Student: A methionine, greasy and flexible, juts from a helix at the binding site of our target, the Hpt domain protein from Paraburkholderia.
The target's sequence is: MKPVGATKQAGFAGDPHLLQQKALELAGGDHVTARRLLEMIAQTDRTALAALRDSFRTASWDGVGSAAHRIAGSARMLECHEVFALLTRLEAAARGRDIVLATALLPHVADALGELGASIGKALTSTD
The 63-residue minibinder starts as: DLEIDLPDPLAEEFAHVLLGLIRKIRASRSLSPAERRRYVRMFARELEDVLAANGITVTIPVD

Backbone model:
């Protein structure tokens, strides 16, 4: 049972409070380092999404696979499991040259990363 | 040990953050040995991916 559509507010991005707690755990309890990690993930994810879109425009399926792989790694670190699964599926589609599936996945990936970016932004402001 | 000098400044900065996290986790006294290996392996994998995207293929030791 995969309730992706049923968990809209926490579907792909997760709760900003949980992202803060996970980043703090990864940083060994250091709040400054935890904040820095979240900032770097947000920046690198934005860059990877741009590279992903560029790779689709130029039909560079190796580029699609590489960008998806990088984002999947960030999602794994933050335990954003649905984002991880989505990006892993995109990576596999690109590497297998399933262009129809990869293209169909792109809008979902963009939406999920937009939501993740917004949740990271809220985590960085420490706002409820 | 590895000097990180990448053409993309954002990638270079992220690589340094990841390397710093690996060092912090290796020195941690509050994590179990299994937890330390898991987190180091995770950060090392991310660091390897960042380096590979910038033309550097290396294997980061997890011990």
């Amino acid at each position: 049972m995969k309730p992706v559509g049923a968990t809209k507010q926490a579907g792909f991005a997760g709760d900003p409070h949980l992202l803060q707690q996970k980043a703090l755990e990864l940083a060994g309890g250091d709040h400054v380092t935890a904040r820095r990690l979240l900032e770097m993930i947000a920046q690198t994810d934005r860059t990877a999404l741009a590279a992903l879109r560029d790779s689709f425009r130029t039909a560079s399926w190796d580029g699609v696979g590489s960008a998806a792989h990088r984002i999947a790694g960030s999602a794994r670190m933050l335990e954003c499991h649905e984002v991880f699964a989505l990006l892993t599926r995109l990576e596999a589609a690109a590497r297998g040259r399933d262009i129809v599936l990869a293209t169909a996945l792109l809008p979902h990936v963009a939406d999920a990363l937009g939501e993740l970016g917004a949740s990271i932004g809220k985590a960085l402001t420490s706002t409820d | 040990d590895l000097e990180i000098d990448l053409p993309d400044p954002l990638a270079e900065e992220f690589a340094h953050v990841l390397l710093g996290l690996i060092r912090k986790i290796r020195a941690s006294r509050s994590l179990s040995p299994a937890e330390r290996r898991r987190y180091v392996r995770m950060f090392a994998r991310e660091l390897e991916d960042v380096l590979a995207a910038n033309g550097i293929t290396v294997t980061i030791p997890v011990d």
How do the two meet?

Tutor: That methionine is the target's M40, which touches L10, E13 and F14 on the binder's first helix. The binder's second helix covers target L26 and M77, with polar contacts nearby. All the structures and binding effects here are computed estimates, with no experimental test behind them.

Student: Each round is compared with the best design so far, the baseline. What does Y39F/R45E do to the starting design?

Tutor: The pair is expected to hurt. On the second helix, binder Y39 lies against target E25 and L26 and hydrogen bonds to E25, using a hydroxyl that phenylalanine lacks. Binder R45 sits beside the equally positive target R76, so glutamate looks attractive there. However, the variant has no reliable modeled placement, and the two effects cannot be separated.

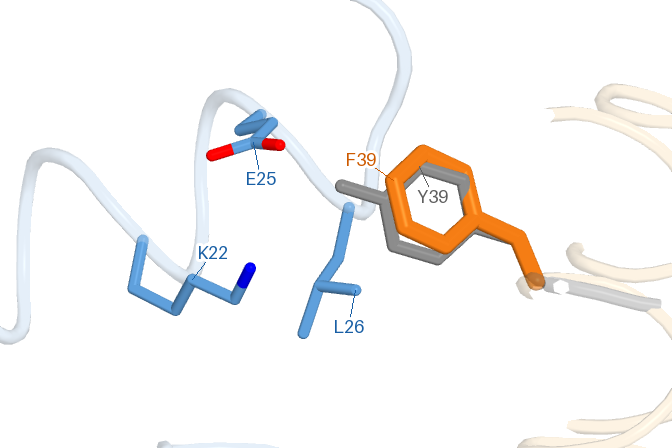
Y39F is laid onto the earlier design's pose, with the old side chain gray, the new one orange, and target K22, E25 and L26 blue. These views use one predicted model apiece and draw its polar contacts as dashes; the discussion ignores those that don't recur across predictions.

Student: What about L10D, on the first helix?

Tutor: Computed binding goes down. The leucine rests on target M40, Q43 and T44, whereas the aspartate variant cannot be placed with confidence. A short, charged side chain probably covers that surface poorly and is costly to draw out of water.

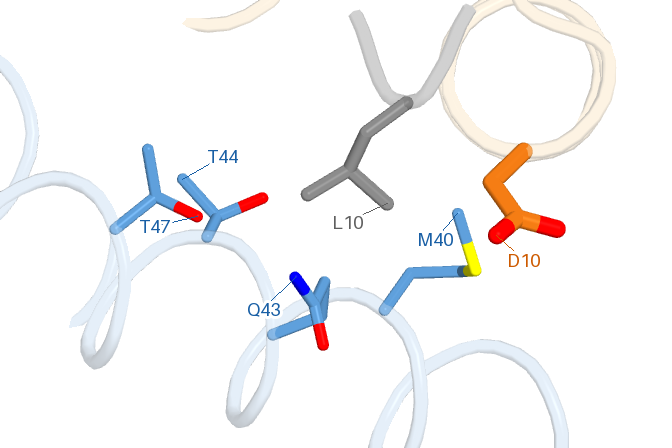
L10D is shown with target M40, Q43, T44 and T47.

Student: And F14V, a turn further along?

Tutor: That is a predicted loss. The binder's phenylalanine covers target M40 and T44. Where the variant sits is uncertain, but valine likely lacks the reach of the ring, and its branched shape is less suited to a helix.

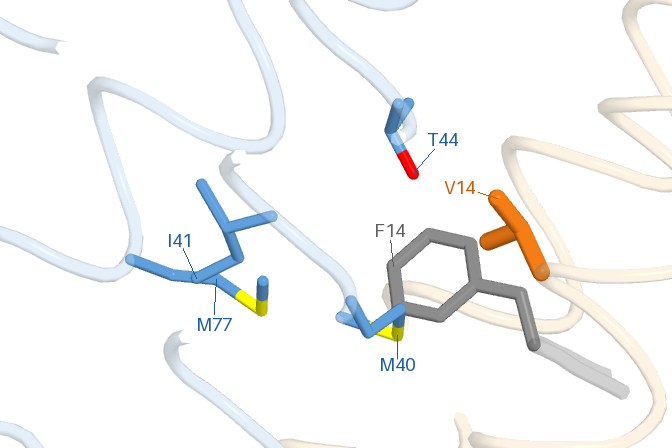
F14V appears beside target M40, I41, T44 and M77.

Student: How does V17L fare?

Tutor: It is predicted to boost binding and becomes the baseline. On the first helix, valine touches only target R36, while leucine also reaches L37 and M40. Binder E13 stops packing against R36, but the broader hydrophobic contact appears to outweigh that.

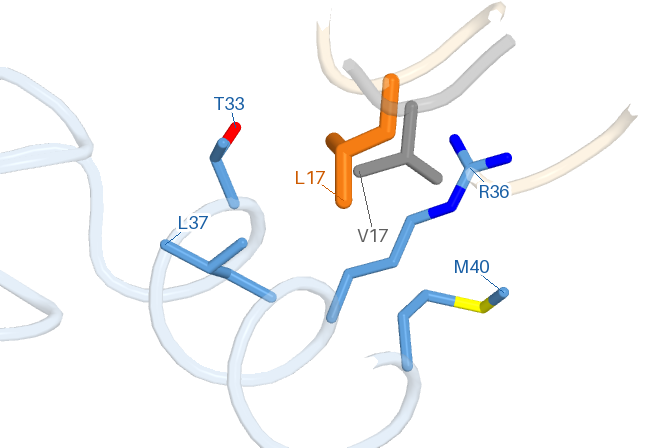
V17L is drawn with target T33, R36, L37 and M40.

Student: With L17 in place, what comes of K24Y?

Tutor: It is inferior by the score. This first-helix lysine forms a salt bridge with target D30, in a loop, and a hydrogen bond to the backbone of target A27. No dependable pose emerges with tyrosine, which presumably cannot stand in for a flexible positive charge.

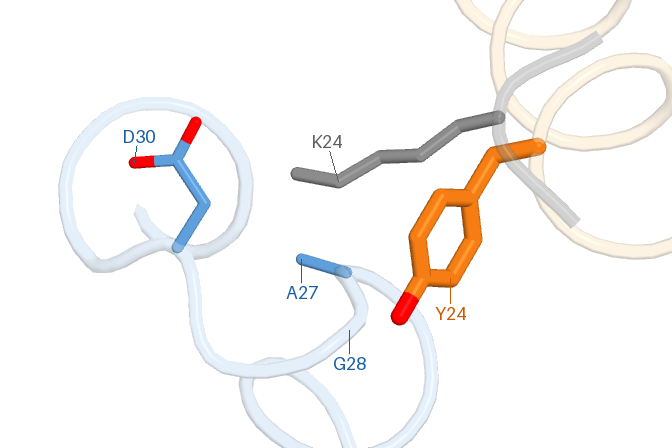
K24Y is shown near target A27, G28 and D30.

Student: Suppose the mutation is F14Y.

Tutor: This one is expected to help, and it joins the baseline. Tyrosine keeps the ring's contacts with target M40 and T44 and adds I41. Taken with the valine result, that suggests the position rewards a large aromatic side chain. No hydrogen bond to the target is evident for the hydroxyl.

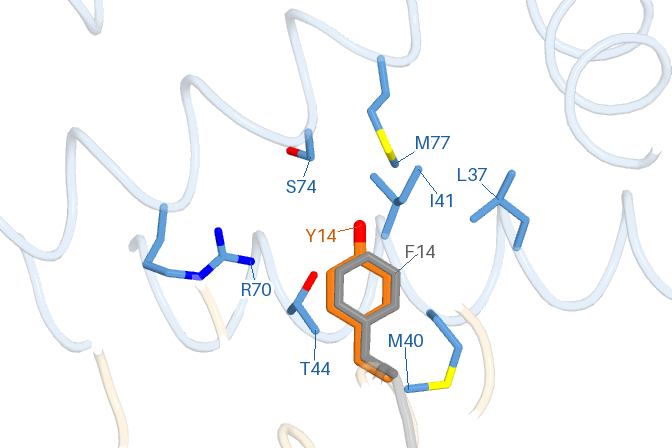
F14Y is seen among target residues including L37, M40, I41 and T44.

Student: What happens with L17H?

Tutor: Computed binding drops sharply. The binder's leucine nestles against target R36, L37 and M40, and the histidine variant finds no trustworthy position. A flat, polar ring is probably a poor match for this largely aliphatic surface.

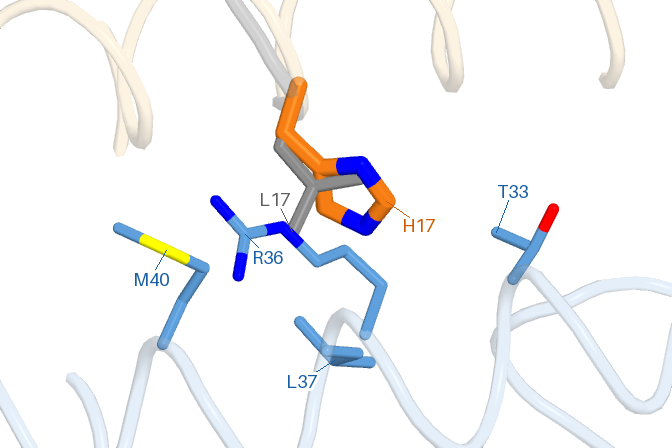
L17H is overlaid on the earlier design's pose with target T33, R36, L37 and M40.

Student: Over on the second helix, how does R45T/E46L compare?

Tutor: It is far inferior by the score. Threonine removes the positive charge next to target R76 but makes no lasting contact itself. Binder E46 touches target G73 and M77, while leucine keeps only M77. Elsewhere, binder Y14 loses target I41, and binder R38 is no longer near the like-charged target K22. The interface may have shifted, though neither mutation can be singled out.

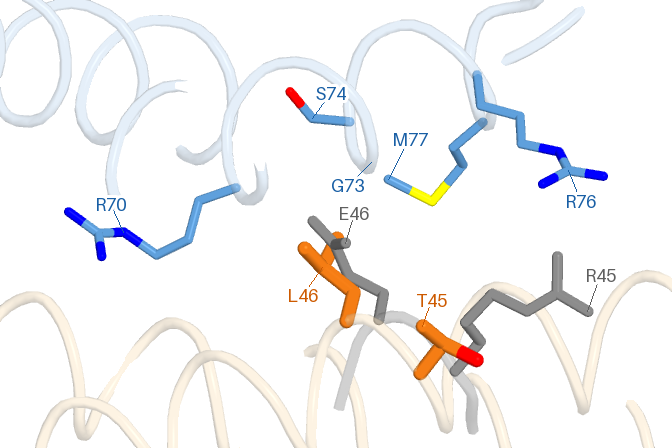
R45T/E46L is shown with target R70, G73, S74, R76 and M77.

Student: And Y39P?

Tutor: It is predicted to diminish binding. Tyrosine's hydrogen bond to target E25 and its packing against E25 and L26 disappear, and proline has no consistent contact in return. Binder R38 also loses its salt bridge to target E79, along with its proximity to K22. Lacking a backbone amide hydrogen, proline may distort the second helix as well.

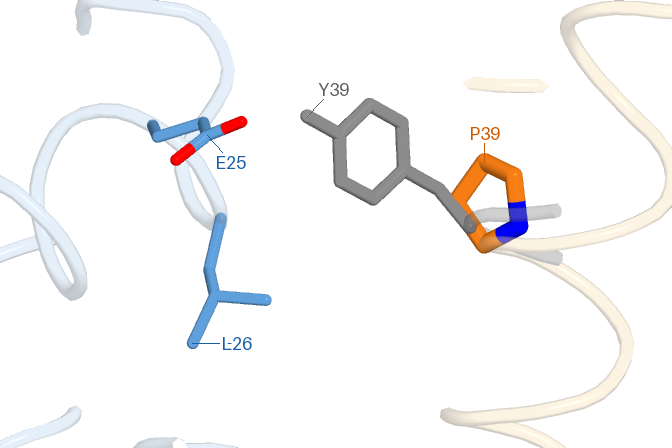
Y39P appears next to target E25 and L26.

Student: What does the round with E12N show?

Tutor: A predicted gain, so N12 is carried forward. Neither glutamate nor asparagine at this first-helix position keeps in touch with the target. The binder sheds a negative charge, but the contacts do not explain the result.

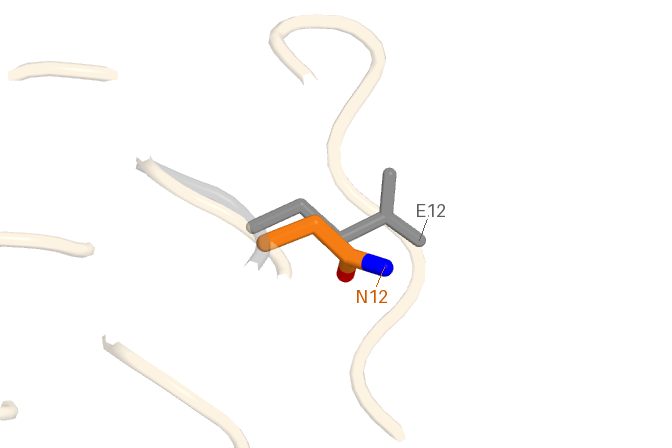
E12N is shown with no target residue close enough to draw.

Student: How about E13G/D49G, with a mutation in each helix?

Tutor: Together they are expected to hurt badly. Binder E13 forms a salt bridge with target R36 and leans on M40, while binder D49 hydrogen bonds to target H69. The variant's binding arrangement is unresolved. Glycine has no side chain to make those contacts and tends to loosen helices, so either site, or both, could be responsible.

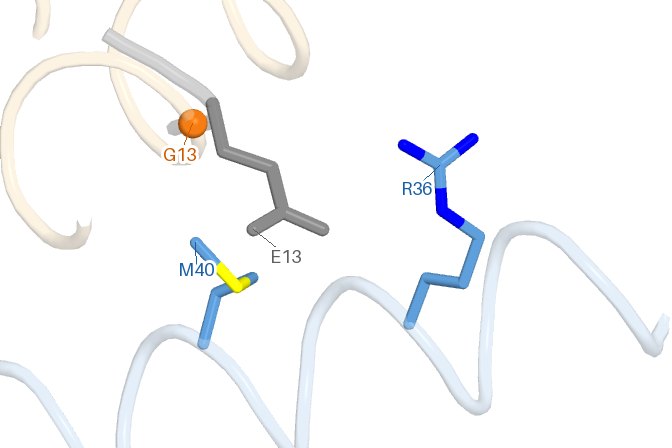
E13G is drawn with target R36 and M40.

Student: What is the effect of I25H?

Tutor: Computed binding goes up, and the baseline takes on H25. Isoleucine at this first-helix position has no stable contact with the target, whereas histidine hydrogen bonds to the backbone of target L26. That bond plausibly accounts for the gain. Histidine has a polar partner here, which it may lack at binder position 17.

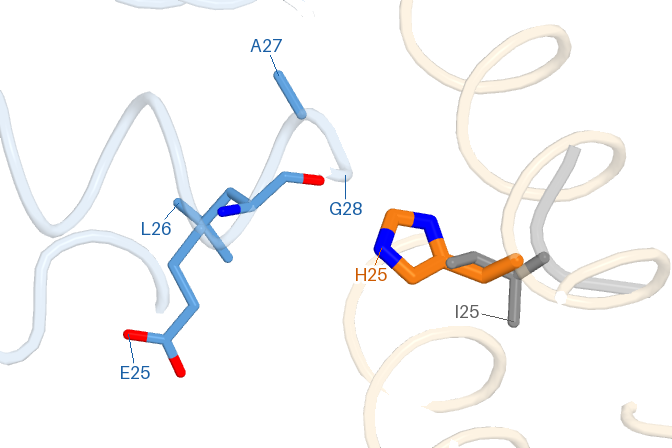
I25H is shown beside target E25, L26, A27 and G28.

Student: And R45Q on its own?

Tutor: Predicted binding is essentially unchanged, so the baseline keeps R45. Glutamine removes the like-charge pairing with target R76 but only grazes that residue. Perhaps the repulsion costs little, or relieving it is offset by the thin contact. This does not tell us what glutamate or threonine contributes in the earlier pairs.

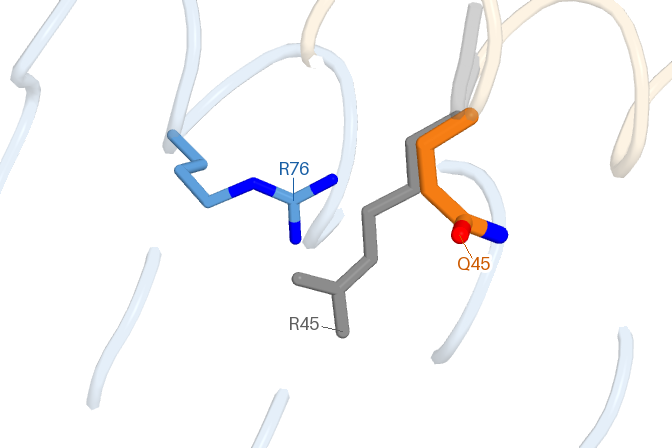
R45Q appears with target R76.

Student: Where does E13Q/M42I land?

Tutor: It is superior by the score, and both mutations enter the baseline. Binder Q13 still touches target M40 but gives up the salt bridge to R36. On the second helix, isoleucine meets target L26 and M77, just as methionine does. Its less flexible side chain might fit at lower cost, but no new contact explains the gain, and neither mutation can take the credit alone.

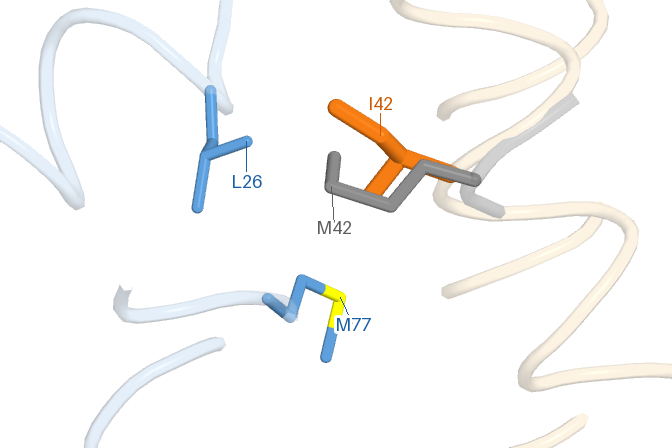
M42I is seen against target L26 and M77.

Student: What follows from F43R/D49T?

Tutor: A large predicted loss. On the second helix, binder F43 sits against target L26 and M77, and D49 bonds with target H69. The variant cannot be positioned reliably. Arginine would bring a charge to a greasy patch, and threonine might fail to keep the hydrogen bond, but their shares of the loss are unknown.

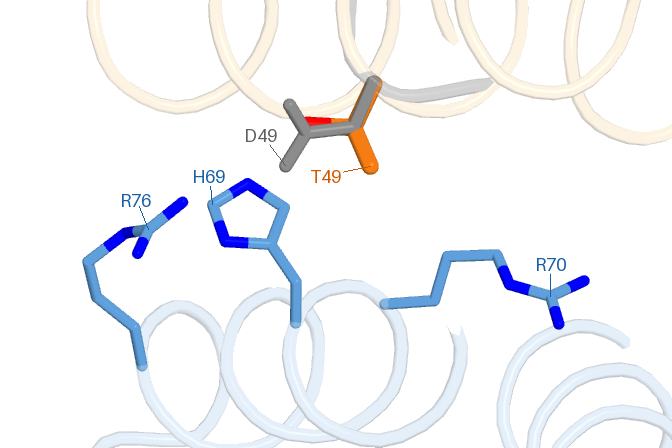
D49T is laid onto the earlier design's pose near target H69, R70 and R76.

Student: And L17R?

Tutor: It is predicted to diminish binding greatly. Leucine's neighbors are target R36, L37 and M40, and with arginine no convincing complex forms. The likely trouble is a long, positive side chain crowded against hydrophobic residues and another arginine. As with histidine, polarity seems unwelcome here.

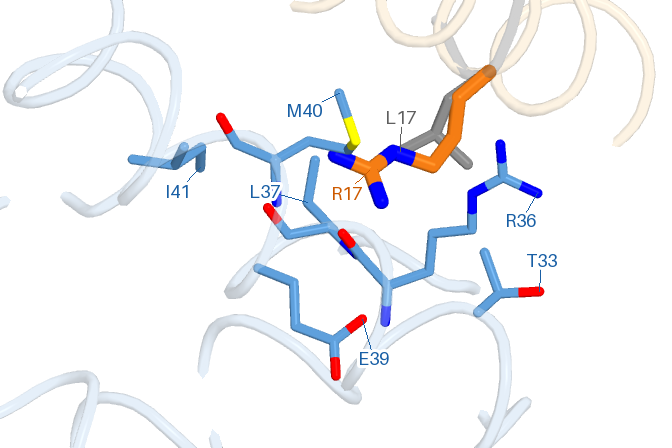
L17R is overlaid on the earlier design's pose among target residues including R36, L37, E39 and M40.

Student: Which design comes out best overall?

Tutor: The one carrying E12N/E13Q/F14Y/V17L/I25H/M42I. It is far superior to the start by the score, and its interface is modeled with confidence.
Its sequence is: DLEIDLPDPLANQYAHLLLGLIRKHRASRSLSPAERRRYVRIFARELEDVLAANGITVTIPVD

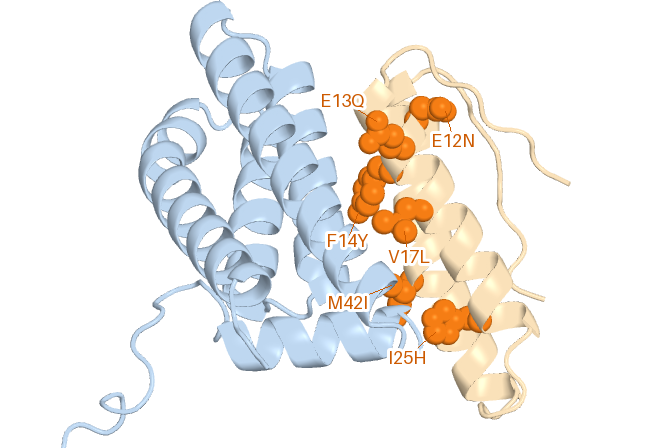
The whole final complex is shown with the target pale blue, the binder pale orange, and side chains that differ from the start as orange spheres.

Student: So what does this target want from a binder?

Tutor: The predictions favor hydrophobic cover around both methionines. For target M40 and its neighbors, the binder's first helix does best with leucine at 10, tyrosine at 14 and leucine at 17, with L21 alongside on target T33 and L37. For target L26 and M77, the second helix supplies I42 and F43, though the evidence there comes only from paired mutations.

Around that core, they favor polar side chains with a partner: binder K24 with target D30, H25 with the backbone of target L26, and Y39 with target E25. Binder D49 retains its bond to target H69, but its separate worth is unknown. Not every charge appears decisive, since the best design lacks the salt bridge to target R36 and tolerates an arginine beside target R76.

They disfavor aspartate at binder position 10, a small side chain at 14, histidine or arginine at 17, tyrosine at 24 and proline at 39. The paired results also suggest caution about putting glycines in the helices or a charge against the L26 and M77 patch.